Q: What is the target, and where does the binder sit?

A: It is a bacterial protein with an IS200-like transposase domain. The site is mainly a beta sheet, with a neighbouring loop and some helical residues.

Q: The target sequence is: MSHTFSQLLYHLVFSTKDREALIHPGLRDDLYPYIAGIVRNERGTLLAIGGMPDHVHLLVRLKPVVCLSDLLRSVKANSSGWIP

The starting binder, a nanobody, is: QVQLVETGGGLVQAGGSLRLSCAASGRTISNYYLAWFRQAPGTEREFVALILPSGFALYADSVKGRFVISRDNDKNMAYLQMNSLKSEDTAIYYCGAVKDNGRAVSPLFGGTAYWGQGTQVTVSS

Backbone model:
Amino acid sequence: MSHTFSQLLYHLVFSTKDREALIHPGLRDDLYPYIAGIVRNERGTLLAIGGMPDHVHLLVRLKPVVCLSDLLRSVKANSSGWIP
Amino acid sequence: QVQLVETGGGLVQAGGSLRLSCAASGRTISNYYLAWFRQAPGTEREFVALILPSGFALYADSVKGRFVISRDNDKNMAYLQMNSLKSEDTAIYYCGAVKDNGRAVSPLFGGTAYWGQGTQVTVSS
């Protein structure tokens, strides 16, 4: 059976509290690799990450067994001081 | 539907540049995610770039800084400007479109996605 293009790709958006401009280049250089680690630990693949000082965009590929809500909770919990 | 037709592929020398175009027809794509994926022989399709309806763009690490995705909603077009091309960029490039439903979490490029037929890019060393 040939593989079909997966429906497991997700675009996720996380904003800072009150859209405050907190994610400056120095923080970004530490935060983005940290988020990549969280995604990998949840058995996902981070295809892309980017954003502005007030929000972060993720493009992730998840295996079917990975619970998306658990991933979101893990990212928010581990980044709470940075991303509300 | 939406039909997508890619153009602009071809043979280019390493270090060169190429601009791909994706013409959409059937519906206005202003509220669609637009993306470029590529596939080399013997591999699965891989993500290259994504542009949101807002104009915000995301890139695979392998192309960041070299490729620029853009959109022109008035012309119903997406583009991929490819600079500093490497032999590793040789692939068939596919344009994709998925309607944005306004959710904070958006499944992309599944059964509701539209795809073009692809355009070949070959980078000679």

How do they meet?

A: All structures and binding outcomes here are model predictions, untested by experiment. Numbering is sequential along each chain, not an antibody scheme. In the binder's CDR3 loop, Ala104, Ser106 and Leu108 form backbone hydrogen bonds with target Val13, His11 and Leu9, respectively. CDR1, CDR2 and framework side chains cover the nearby surface.

Q: What happens with Tyr33 to Ile, Phe56 to Ala and Gly110 to Thr together?

A: The variant ranks lower, with no reliable pose. Binder Tyr33 normally hydrogen-bonds to target His11, Phe56 covers target Gly50, Gly51, Met52 and His57, and Gly110 has no lasting contact. Losing two aromatic rings may matter, but the swaps cannot be separated.

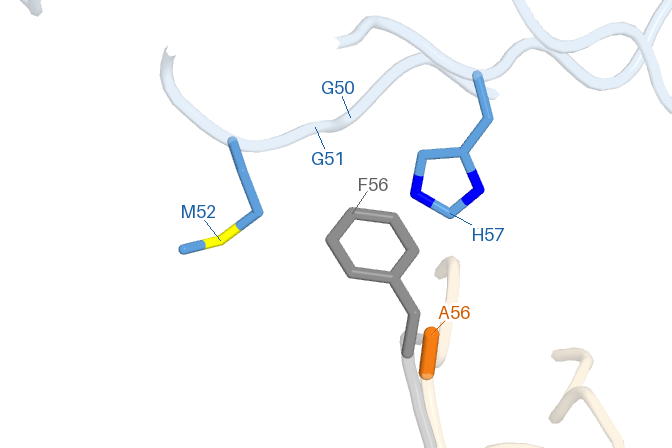
Phe56 to Ala near target Gly50, Gly51, Met52 and His57, with the old side chain gray, the new one orange and target residues blue. These views use one predicted model apiece and draw its polar contacts as dashes; a bond that most other predictions lack is treated as absent in the text.

Q: And Ser106 to Gln?

A: The modelled interface improves, and this becomes the parent sequence. Either residue makes the backbone bond to target His11, while binder Val105 loses touch with target Leu68. These contacts do not explain the gain.

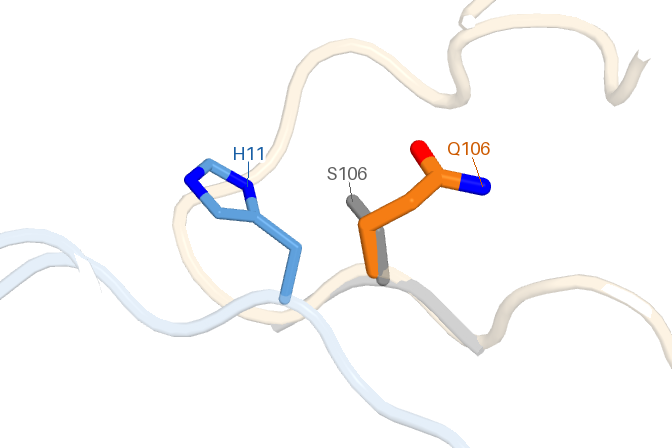
Ser106 to Gln beside target His11.

Q: What about Leu108 to Val?

A: It is predicted to be harmless, though no better, so Leu stays. Val keeps the backbone bond and packing with target Leu9, trading target His11 for Tyr10. Its small, branched side chain generally suits a strand.

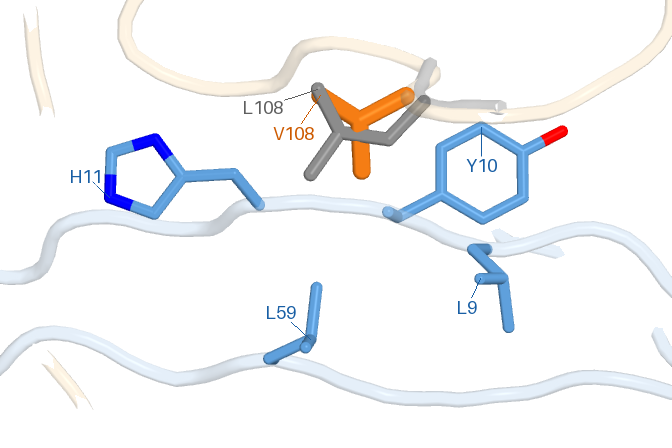
Leu108 to Val with target Leu9, Tyr10, His11 and Leu59.

Q: And Leu108 to Pro?

A: That is a far poorer predicted binder. Proline has no backbone NH to donate, and the bond to target Leu9 disappears, leaving only packing against Tyr10. Binder Tyr33 also loses its hydrogen bond to target His11. New contacts elsewhere apparently cannot offset the broken strand pairing.

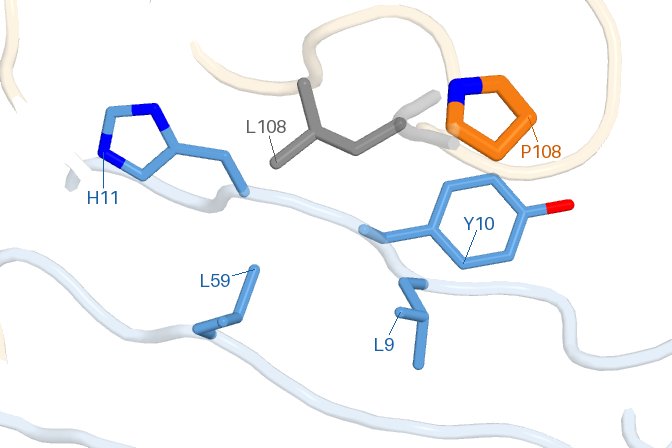
Leu108 to Pro with target Leu9, Tyr10, His11 and Leu59.

Q: How do Tyr33 to Phe, Leu52 to Phe and Leu108 to Tyr fare?

A: They rank far lower, and the model finds no convincing arrangement. All three original residues touch target His11. Removing a hydroxyl and adding two rings could cost a hydrogen bond and crowd that spot, but no single swap can be blamed.

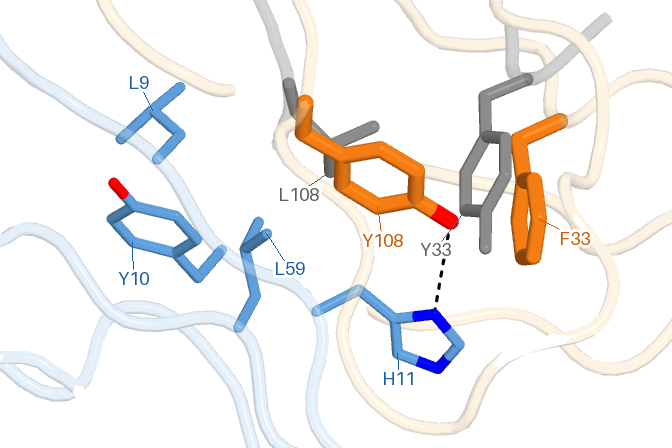
Leu108 to Tyr and Tyr33 to Phe with target Leu9, Tyr10, His11 and Leu59.

Q: What about Leu52 to Tyr, Tyr59 to Trp and Leu108 to Phe?

A: The modelled interface deteriorates sharply. Binder Tyr52 adds hydrogen bonds to target His11 and His57, Phe108 keeps its backbone bond but shifts from target His11 to Leu59, and position 59 still only grazes the target. Meanwhile binder Tyr33 loses its hydrogen bond, and binder Leu58 loses target Ile49 and His57. The added bulk may displace useful neighbours.

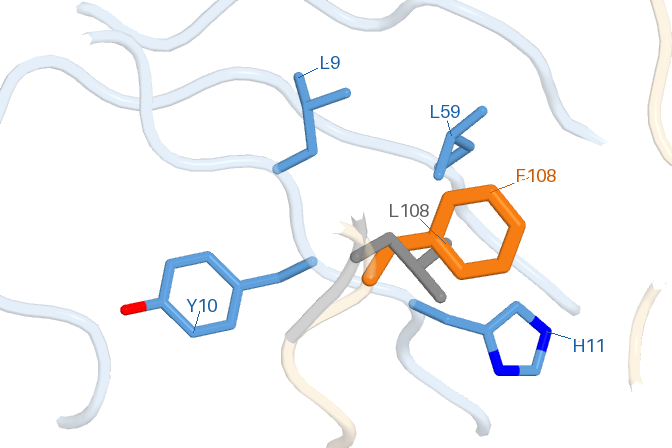
Leu108 to Phe with target Leu9, Tyr10, His11 and Leu59.

Q: What does Phe56 to His do?

A: It is predicted to bind worse. Phe lies over target Gly50, Gly51 and His57, whereas His only brushes His57, and binder Leu58 loses target Ile49. Glycines leave a flat stretch of backbone exposed, which a nonpolar ring probably covers better than a smaller, polar one.

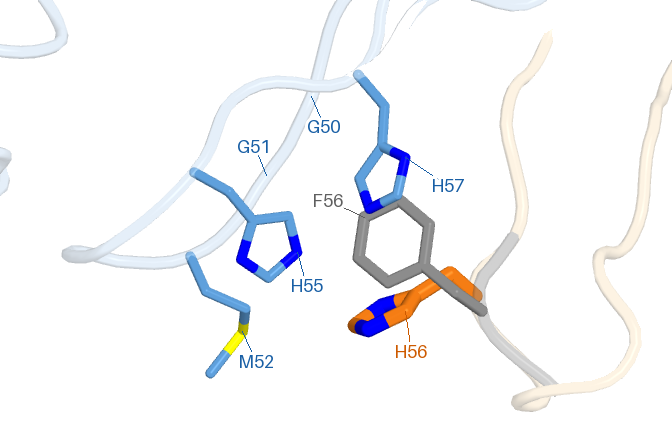
Phe56 to His near target Gly50, Gly51, Met52 and His57.

Q: And Pro107 to Ala?

A: The ranking hardly moves, and Pro stays. Both residues rest against target Tyr10, suggesting that proline's rigid ring is dispensable here.

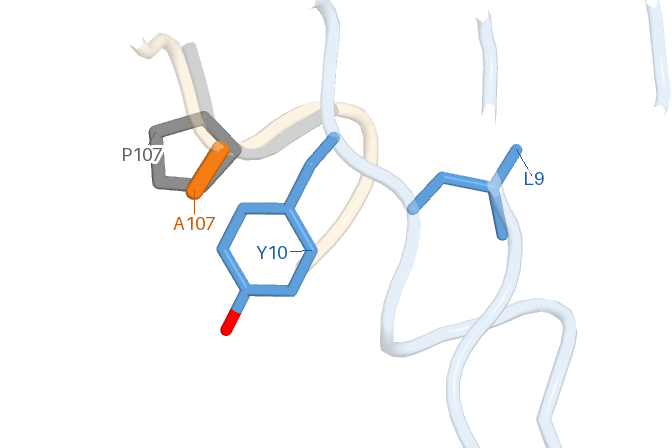
Pro107 to Ala beside target Leu9 and Tyr10.

Q: What comes of Tyr33 to Arg, Leu52 to Gln and Phe56 to Asn?

A: The combination is predicted to be very harmful. Binder Arg33 preserves the bond to target His11, Gln52 adds one to His57, and Asn56 adds one to His55. But Asn56 leaves the glycine patch for target Met52, and binder Phe47 loses target Leu47. Extra polar bonds seem a poor exchange for nonpolar cover.

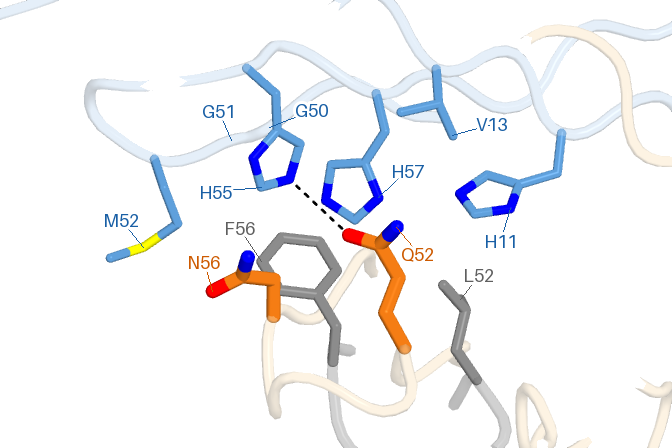
Phe56 to Asn and Leu52 to Gln near target His11, Gly50, Gly51, Met52, His55 and His57.

Q: And Phe56 to His, Gln106 to Phe and Leu108 to His?

A: This variant ranks far lower and has no dependable pose. His56 is already unfavourable alone. The other swaps put rings at positions that pair with target His11 and Leu9, but their share of the loss is unknown.

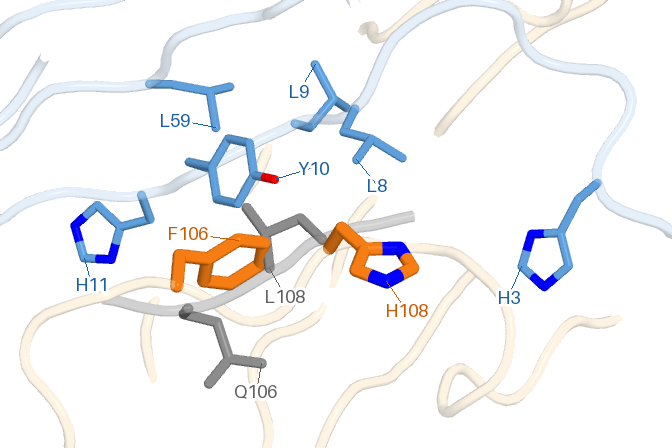
Leu108 to His and Gln106 to Phe near target Leu9, Tyr10, His11 and Leu59.

Q: What about Gln106 to Met?

A: Predicted binding is essentially unchanged, so Gln remains. The backbone bond to target His11 persists, and binder Leu108 picks up target Tyr10. Since Met does about as well, Gln's side-chain amide seems unnecessary.

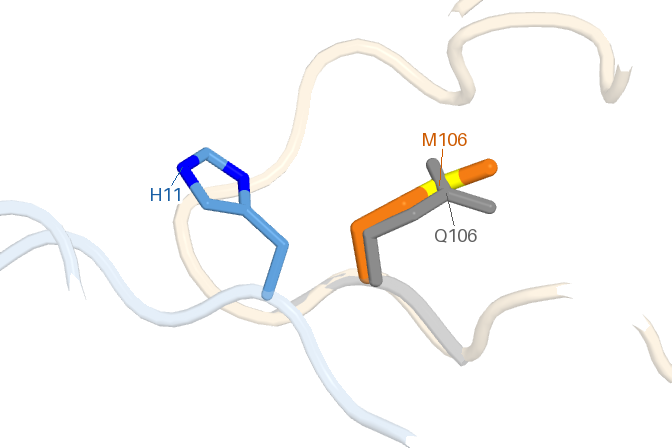
Gln106 to Met beside target His11.

Q: And Leu108 to Trp?

A: It is predicted to bind far worse, without a trustworthy pose. Leu fits against target Leu9 and His11, and the much larger indole probably cannot fit while the backbones stay paired.

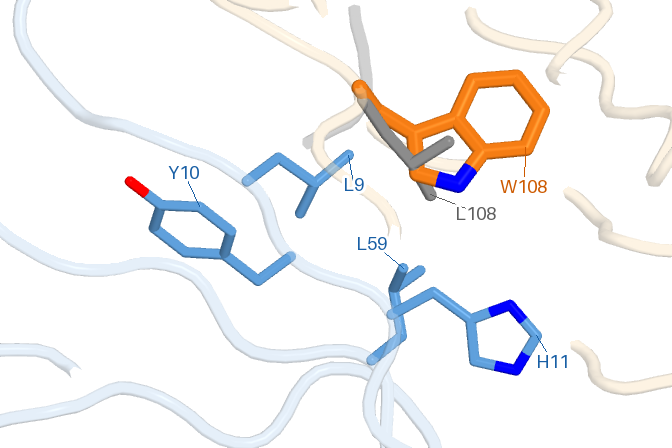
Leu108 to Trp with target Leu9, Tyr10, His11 and Leu59.

Q: What does Asp100 to Ser do?

A: The swap is predicted to be helpful and joins Gln106 in the parent sequence. Neither residue touches the target consistently, so contacts offer no explanation. Removing a negative charge might affect the CDR3 loop indirectly.

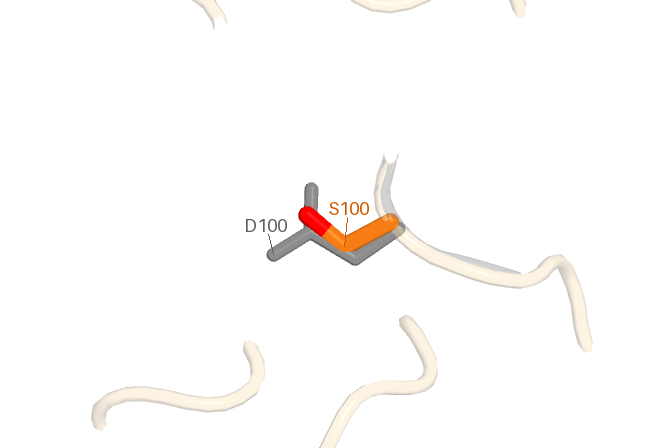
Asp100 to Ser, with no target residue close enough to draw.

Q: And Ala104 to Glu?

A: It ranks about level, and the parent sequence stays. Glu keeps the backbone bond to target Val13 and adds packing against it, while binder Trp115 picks up target Phe5. More contact does not always mean a better prediction.

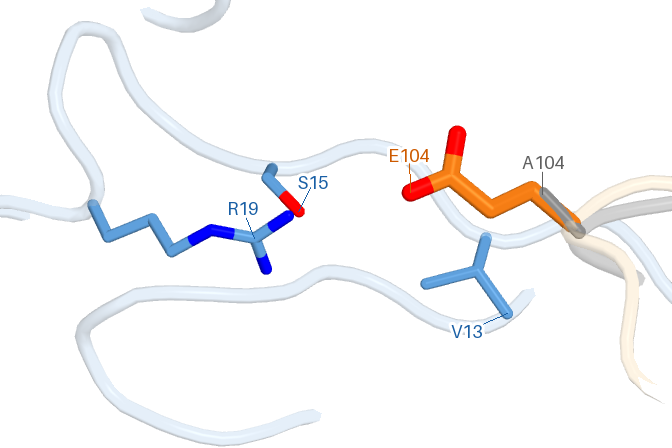
Ala104 to Glu near target Val13, Ser15 and Arg19.

Q: What about Val98 to Ser, Ala104 to Glu and Leu108 to Val together?

A: This is a better predicted binder, and all three enter the parent sequence. Binder Glu104 and Val108 keep their backbone bonds, adding packing with target Val13 and Tyr10, respectively. Binder Leu50, Leu58 and Trp115 gain target Leu59, Gly50 and Phe5, while Phe109 loses target Leu9. Position 98 has no stable contact before or after. The other two swaps are neutral singly, but Ser98 never appears alone, so it could be that swap or the combination that helps.

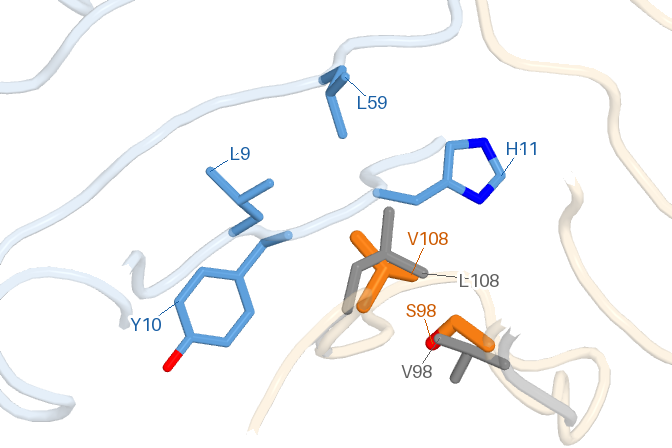
Leu108 to Val and Val98 to Ser with target Leu9, Tyr10, His11 and Leu59.

Q: And Leu52 to Ile?

A: The modelled interface is about as good, and Leu is retained. Both side chains lean on target His11, as fits their similar size and chemistry.

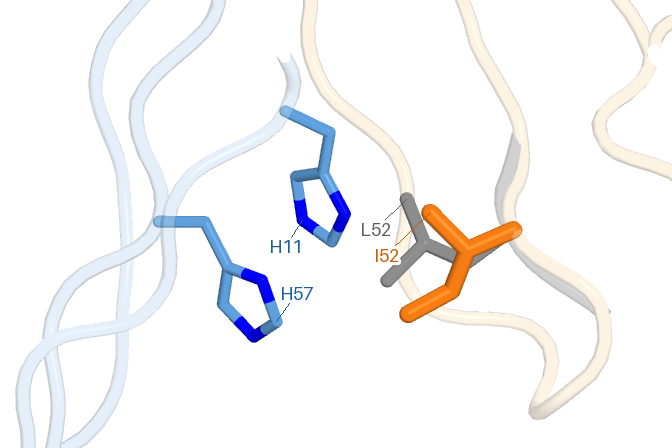
Leu52 to Ile near target His11 and His57.

Q: Which design is best overall?

A: The one carrying Val98 to Ser, Asp100 to Ser, Ala104 to Glu, Ser106 to Gln and Leu108 to Val. It ranks far higher than the start, with a confidently predicted interface.

Its sequence is: QVQLVETGGGLVQAGGSLRLSCAASGRTISNYYLAWFRQAPGTEREFVALILPSGFALYADSVKGRFVISRDNDKNMAYLQMNSLKSEDTAIYYCGASKSNGREVQPVFGGTAYWGQGTQVTVSS

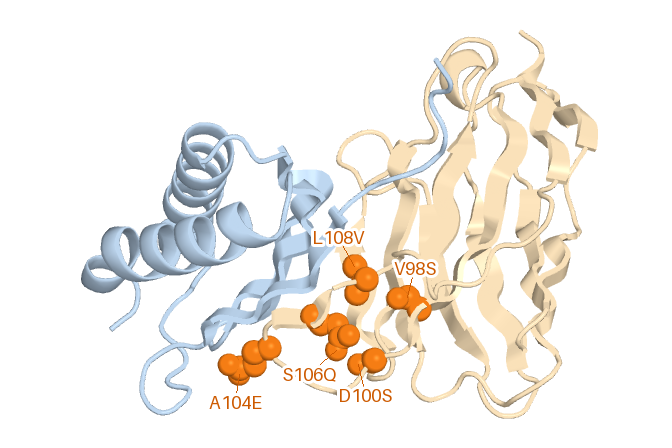
The final complex, with the target pale blue, the binder pale orange and the changed side chains as orange spheres.

Q: What does this target want from a binder?

A: The predictions favor backbone pairing from binder positions 104, 106 and 108 to target Val13, His11 and Leu9. Position 104 accepts Ala or Glu, 106 prefers Gln or Met to Ser, and 107 takes Pro or Ala. Position 108 needs a modest aliphatic side chain, Leu or Val. Pro and Trp there are strongly disfavored, and other rings appear only in poorly ranked combinations.

They also favor Phe56 over the target's glycine patch. The best designs keep binder Tyr33 and Leu or Ile at 52 against target His11, although Tyr33 is never changed alone. Binder Phe37, Arg45, Phe47, Leu58, Val105 and Trp115 supply further packing but are never varied. Away from the contacts, Ser is preferred to Asp at 100. The changes to avoid appear to be those that break the strand pairing, crowd it, or trade nonpolar cover for extra hydrogen bonds.